User: A phenylalanine lies on a helical face of the dual-action ribosomal maturation protein DarP, offering an aromatic ring amid many charged side chains. How does this 70-residue minibinder meet it?

Target: MKQKPEDWLNDVPDNQEDDEDDEIIWVSKSEIKRDAEALKDLGAELVDLGKNALEKIPLDDDLRAAVELAQRITREGRRRQLQLIGKLLRARDPEPIQIALDKLNNRHNQQVALFHKLEQLRDRLITEGDDVIPEILALYSHADRQQLRSLVRNAQKEKAANKPPKAARQIFQYLRELAETTN

Starting binder: NQAEEDAFSIMGRAYLQGNEDFAEAFLDFRFTKNPAELKKLIKVAKSLKSSLPSMEETIDRFLAYLESLQ

Modelled complex:
């Protein structure tokens, strides 16, 4: 009974290759190469971070110095430094670094999704006017109805006069402040 | 559409650097569709290439799209 395939089903179907016997090799050469590409991409993500975000990533001194150098150099030197960072990551457990990056990326994805929602609300406020304000108040109960009306009128005037979108930007910023203070 | 996806990807990476200039310029251009805002967006996107090495290809593709609109 316990020697049924299910005992083994926490494993790979090992009936194909020669190297399956060596070490429960569930990782093909192709997968190892993909992991190396993932670590190179991980290094590039680290180099893109700002100072505050990079401080939240658990990097040892050597790896942190290598990432910070890559942030300061440009062009060909940066490409070589990124390859070095990938090699340094390969010598370490990348999981704590990936977890910290995933937390940052999740927040960034939520910010981009919020940006898209707020852009649509702003556009509706400007095109549909007061009919959208009750929806805003349902989402953000502390919103100032008179302030919204004033900004909408100004944004409509700016658009009609083909002026820089100062009031439209202010509407977006106000909605963003409301969203941030509601949670 | 590819340009919108590229813009949001760039925006997200810029946010991780604490940089909102791209988002502001993108928002302005999407609202007005004016040449002035397009030029600003192109300028901001070009300046991001040096600080976002992982995004070079995406930024170049987005810039090509923007420049096709001029």
């Amino acid at each position: 009974m316990k020697q049924k395939p299910e005992d083994w089903l926490n494993d790979v179907p090992d009936n194909q290759e020669d190297d399956e016997d060596d070490e429960i090799i569930w990782v093909s050469k192709s997968e190892i190469k993909r992991d190396a590409e993932a670590l190179k991409d991980l290094g590039a993500e680290l180099v893109d971070l700002g100072k505050n975000a990079l401080e939240k990533i658990p990097l040892d001194d050597d790896l942190r110095a290598a990432v910070e150098l890559a942030q300061r150099i440009t062009r060909e030197g940066r490409r070589r430094q990124l390859q070095l960072i990938g090699k340094l990551l390969r010598a370490r457990d990348p999981e704590p670094i990936q977890i910290a990056l995933d937390k940052l990326n999740n927040r960034h994805n939520q910010q981009v999704a919020l940006f898209h929602k707020l852009e649509q609300l702003r556009d509706r406020l400007i095109t549909e006017g007061d009919d959208v304000i009750p929806e805003i108040l349902a989402l953000y109960s502390h919103a100032d109805r008179q302030q919204l009306r004033s900004l909408v009128r100004n944004a409509q005037k700016e658009k009609a006069a083909n002026k820089p979108p100062k009031a439209a930007r202010q509407i977006f910023q106000y909605l963003r402040e409301l969203a941030e203070t509601t949670n | 559409n590819q340009a919108e996806e590229d813009a949001f990807s760039i925006m997200g990476r810029a946010y991780l650097q604490g940089n909102e200039d791209f988002a502001e310029a993108f928002l302005d251009f999407r609202f007005t569709k004016n040449p002035a805002e397009l030029k600003k967006l192109i300028k901001v996107a070009k300046s991001l290439k040096s600080s976002l090495p992982s995004m070079e290809e995406t930024i170049d593709r987005f810039l090509a799209y923007l420049e096709s609109l001029q």

Reply: That ring is target F115, and binder residues F8, M11, A23 and L27 gather around it. Nearby, binder R30 and D28 form salt bridges with target E119 and R169. None of these binders has been made or tested, so every structure and effect on binding here is a prediction.

User: Binder G12, in the first helix, only grazes target H108 and V112. What does G12F do?

Reply: The calculation favors it, and this variant becomes the working design. F12 packs against target R107 and H108, although binder R13 loses its contacts with target E45 and N105, and binder Y15 leaves target V112. The ring probably fills space that glycine leaves empty, and phenylalanine also suits a helix better.

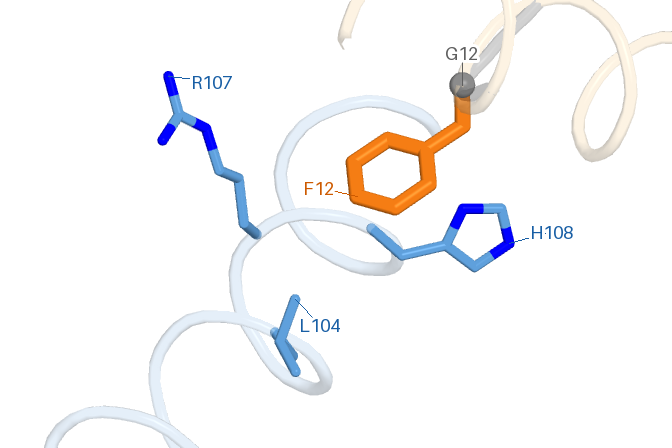
G12F beside target L104, R107 and H108, with the old residue gray, the new one orange and target residues blue. Only one of the repeated predictions is pictured each time, with dashes for its possible hydrogen bonds; the description keeps to bonds found in a majority of the models.

User: In the second helix, binder F26 touches target F115, and binder L27 touches target F115, E119 and F172. What about F26Y+L27K?

Reply: The pair is strongly disfavored, with no reliable bound arrangement. Adding a hydroxyl and a charge beside the target's aromatic rings may spoil a nonpolar contact, but the two effects cannot be separated.

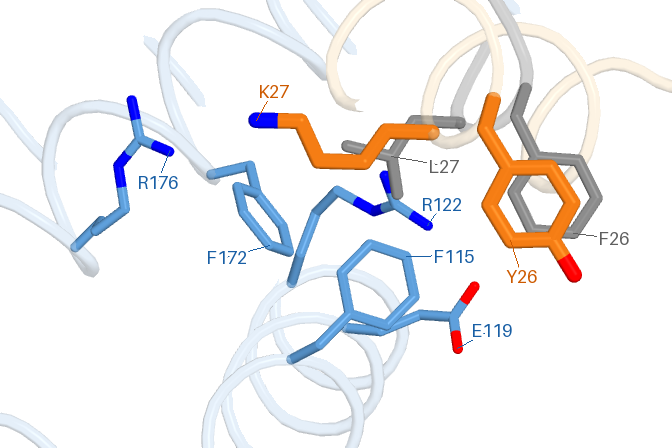
F26Y+L27K with target F115, E119, R122, F172 and R176.

User: Binder F8 rests on target V112, F115 and H116. How does F8S fare?

Reply: It is heavily disfavored by the calculation. S8 hydrogen-bonds to target H116, and a few contacts appear elsewhere, including binder F12 on target V112. These apparently cannot replace a ring that covers three residues.

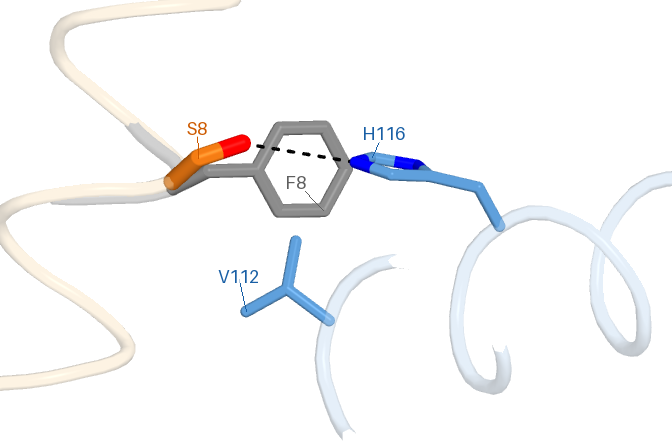
F8S with target V112 and H116.

User: And F8R, putting a longer side chain against the same three residues?

Reply: This too is strongly disfavored, and the binder has no dependable placement. Taken with serine, it suggests that the patch needs a nonpolar surface, which length alone does not supply.

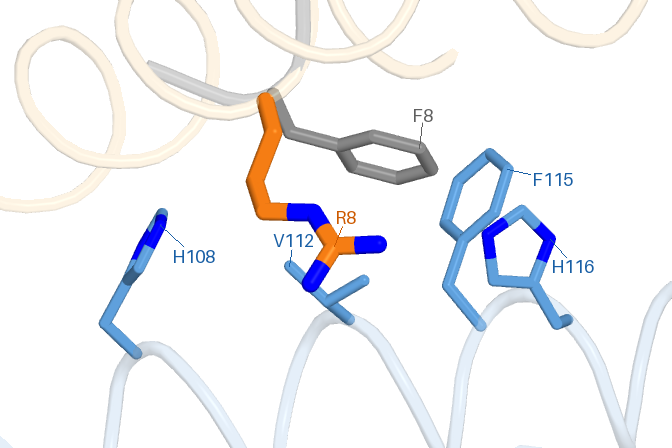
F8R with target H108, V112, F115 and H116.

User: Binder E4 brushes target H116, while N34, in a binder loop, hydrogen-bonds to target N162. What comes of E4A+N34T?

Reply: The calculation disfavors it. Neither new residue keeps a steady target contact, and the binder shifts, bringing its F12 onto target Q111. Losing the loop's hydrogen bond is a plausible cost, though neither mutation is isolated.

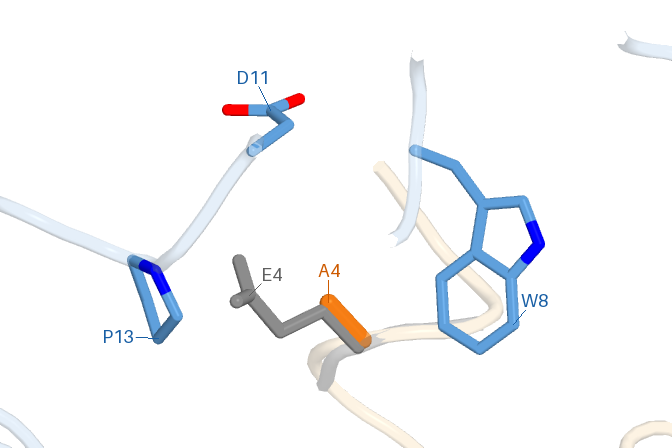
E4A, with the target's own W8, D11 and P13.

User: Binder F12 lies against target R107 and H108, and binder R30 pairs with target E119. What about F12M+R30S?

Reply: That combination is disfavored. The binder moves, M12 meets target H108, N109 and V112, and S30 makes a hydrogen bond to target E119 in place of the salt bridge. Binder E24 also stops packing on target R169. Either the lost ring or the lost charge could be responsible.

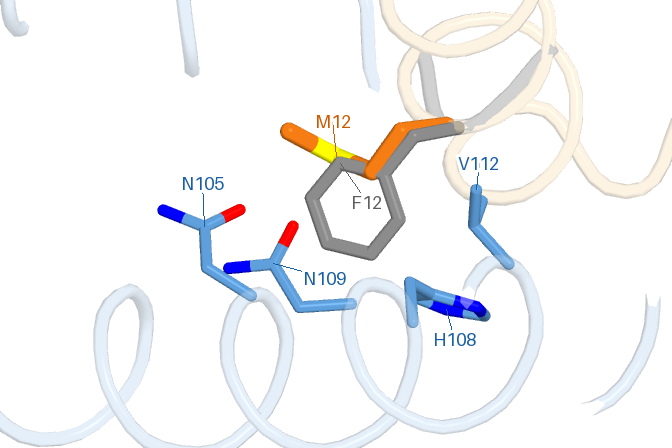
F12M with target N105, H108, N109 and V112.

User: F8W+N34T changes the ring on target V112, F115 and H116, along with the residue bonded to target N162. How does it compare?

Reply: It is disfavored relative to the working design. W8 covers the same three residues, but T34 hardly reaches target N162. Both variants containing N34T lose ground, which casts suspicion on the threonine without clearing the tryptophan.

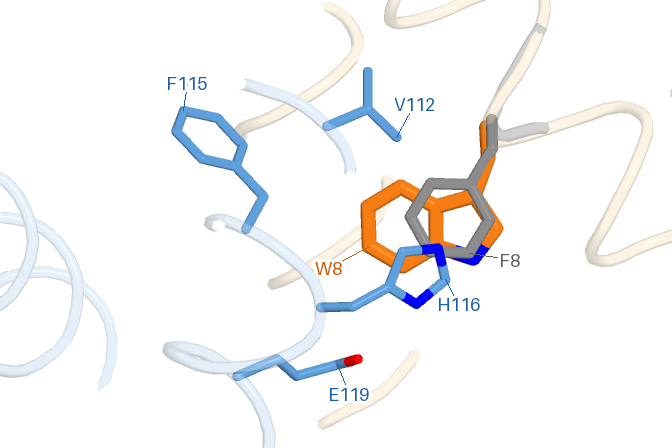
F8W with target V112, F115, H116 and E119.

User: Binder Y15 now only skims target R176, and binder R30 still pairs with target E119. What happens with Y15L+R30G?

Reply: The calculation disfavors this by a wide margin and finds no convincing complex. Glycine removes the salt bridge and may loosen the second helix, although the leucine could also contribute.

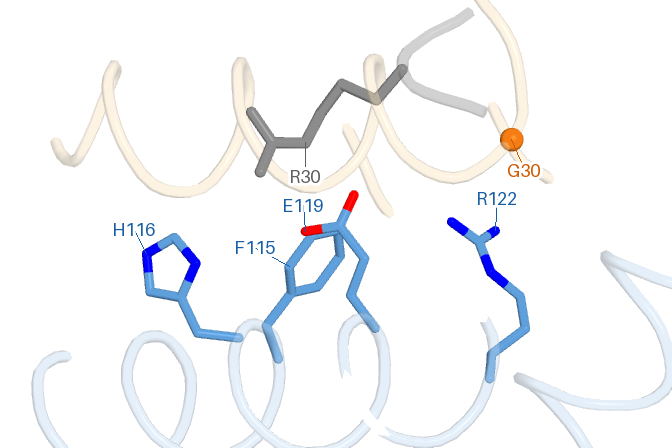
R30G with target F115, H116, E119 and R122.

User: What about E4K, reversing the charge of the binder residue that brushes target H116?

Reply: The reversal is disfavored. K4 does pack against target H116, so the contacts do not explain the result. An added contact need not mean an improvement.

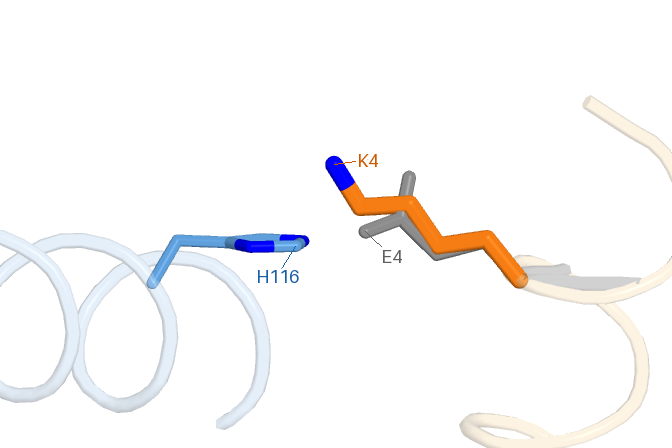
E4K beside target H116.

User: And E4N, a neutral residue at that same light contact?

Reply: The calculation is essentially indifferent, and the working design keeps E4. N4 has no lasting target contact, while binder F12 picks up target N105, N109 and V112. The glancing contact at position 4 therefore seems dispensable.

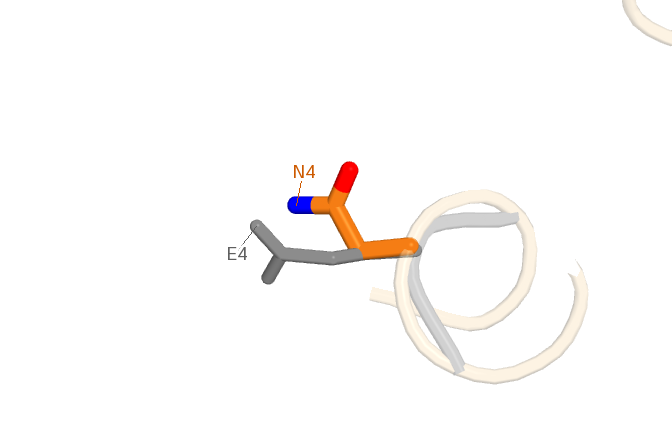
E4N, with no target residue near enough to be drawn.

User: What does R30T do by itself, at the salt bridge to target E119?

Reply: It is sharply disfavored, leaving no trustworthy binding geometry. With only one mutation involved, the loss traces to position 30. Threonine, like serine and glycine before it, lacks arginine's reach and positive charge, which probably serve to hold target E119.

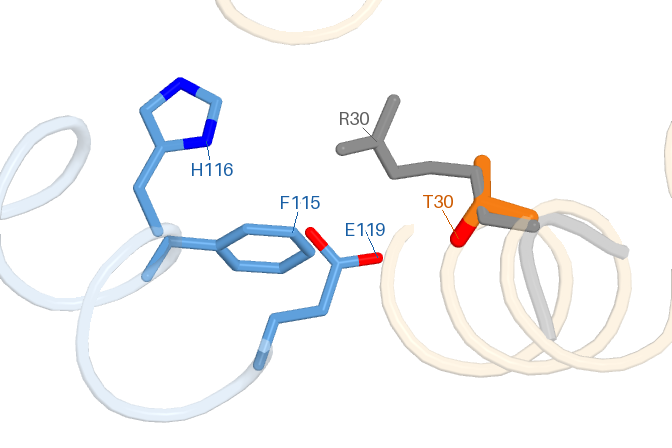
R30T with target F115, H116 and E119.

User: Binder D28 touches target P165 and pairs with target R169. Binder E37, in the third helix, also touches that proline. How about D28E+E37L?

Reply: Together they are strongly disfavored, and no clear docking emerges. Glutamate keeps the charge at position 28 but may misplace it, while leucine removes an acid near a basic stretch of the target. Either could account for the loss.

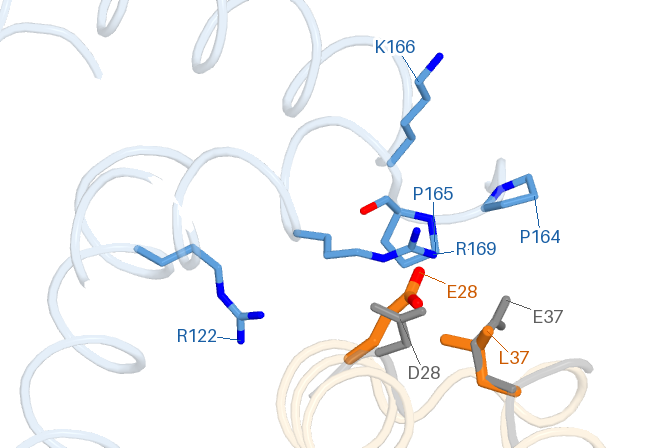
D28E+E37L with target R122, P164, P165, K166 and R169.

User: Binder F26 touches target F115, and binder F31 lies across target R122, I126, P165 and A168. What follows from F26L+F31M?

Reply: The calculation weighs heavily against it. L26 has no steady target contact, and M31 keeps the other partners but misses target I126. Binder N34 also loses its bond to target N162. The rings seem to fill these spaces better than aliphatic chains, though their separate contributions are unknown.

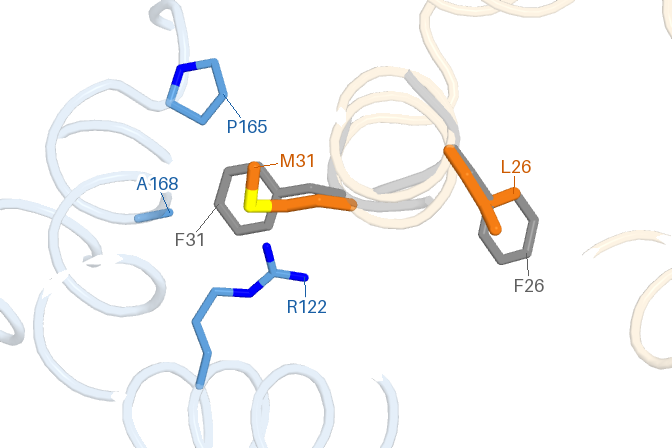
F26L+F31M with target R122, P165 and A168.

User: Binder L27 contacts target F115, E119 and F172, and binder N34 bonds to target N162. What is the outcome for L27A+N34R?

Reply: This variant is favored by the calculation, and both mutations enter the working design. A27 still touches both target rings, and its backbone hydrogen-bonds to target R122. R34 bonds to the backbone of target N162 and K163 and packs on N162 and P164, while binder F12 gains target L104. Alanine may let the helix settle closer as arginine grips the target loop, but neither can be credited alone.

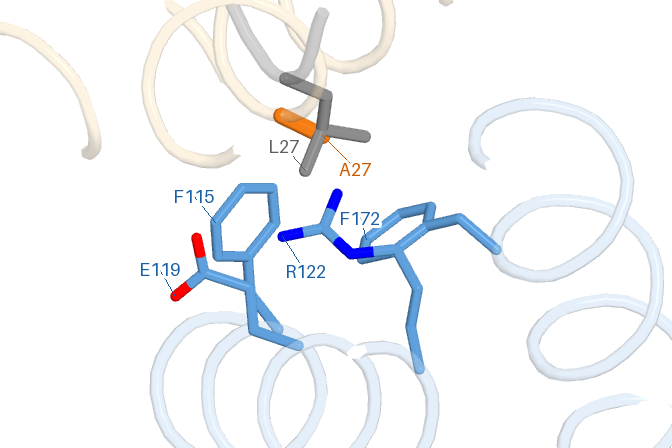
L27A with target F115, E119, R122 and F172.

User: With binder R34 lying along target N162, K163 and P164, what does R34E do?

Reply: It is disfavored, and by a lot. E34 makes no stable target contact, binder A27 loses its bond to target R122, and binder D28 and E37 leave target P165, although E37 gains a salt bridge to target R169. Glutamate cannot donate hydrogen bonds to backbone carbonyls as arginine can, which may explain why this end loosens.

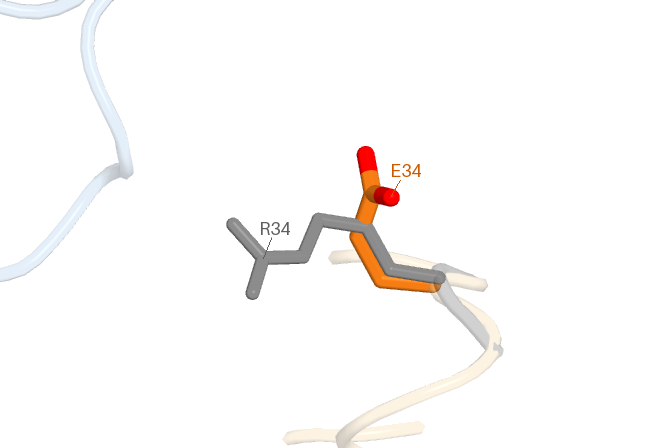
R34E, with no target residue within drawing range.

User: Binder E20 sits near the like-charged target E180. Binder E24 packs and pairs with target R169 and hydrogen-bonds to target Q173. What about E20N+E24D?

Reply: The calculation favors the pair, and both are carried forward. N20 packs on target R176. D24 keeps the bond to target Q173, packs against it, and forms its salt bridge with target R176 instead. Binder F12 also reaches target Q111. Relief of repulsion and a better-placed acid are both plausible reasons.

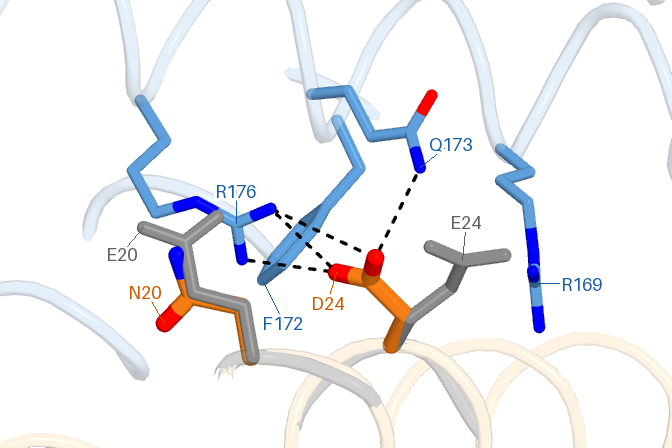
E20N+E24D with target R169, F172, Q173 and R176.

User: Which design comes out best overall?

Reply: That last variant, which carries G12F+E20N+E24D+L27A+N34R. It is strongly favored over the starting binder and has a confidently predicted interface.

Final binder: NQAEEDAFSIMFRAYLQGNNDFADAFADFRFTKRPAELKKLIKVAKSLKSSLPSMEETIDRFLAYLESLQ

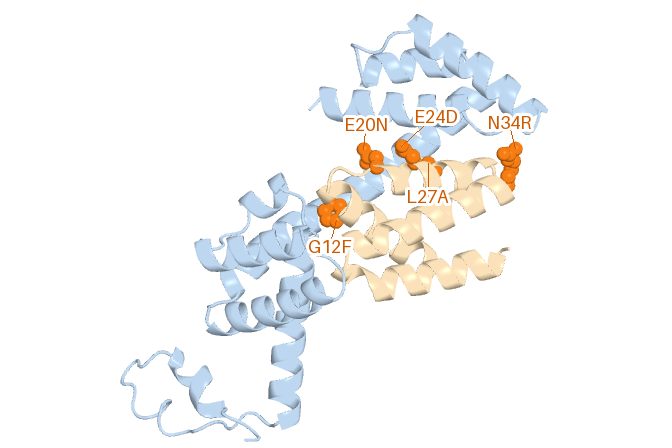
The final complex, with the target pale blue, the binder pale orange and the side chains that differ from the start as orange spheres.

User: So what does this target want from a binder?

Reply: The predictions favor a nonpolar center around target F115, formed by binder F8, M11, F26 and A27. Position 27 can be small, at least alongside R34. Further rings extend the contact, with binder F12 against target L104, R107, H108 and Q111, and binder F31 against target R122, I126 and A168.

Around that center, they favor long, positive side chains at binder positions 30 and 34, with R30 pairing with target E119 and R34 holding the loop at target N162. Short acids, binder D24 and D28, meet target R176 and R169, while a neutral N20 avoids placing like charges together near target E180. The evidence is firmest at binder positions 8, 12, 30 and 34, where single mutations isolate the effect.

The predictions argue against serine or arginine at binder position 8, short neutral residues at 30, glutamate at 34 and lysine at 4. With less certainty, since those mutations come in pairs, they also discourage threonine at 34, lysine at 27, replacing the rings at 26 and 31, and altering D28 and E37 together.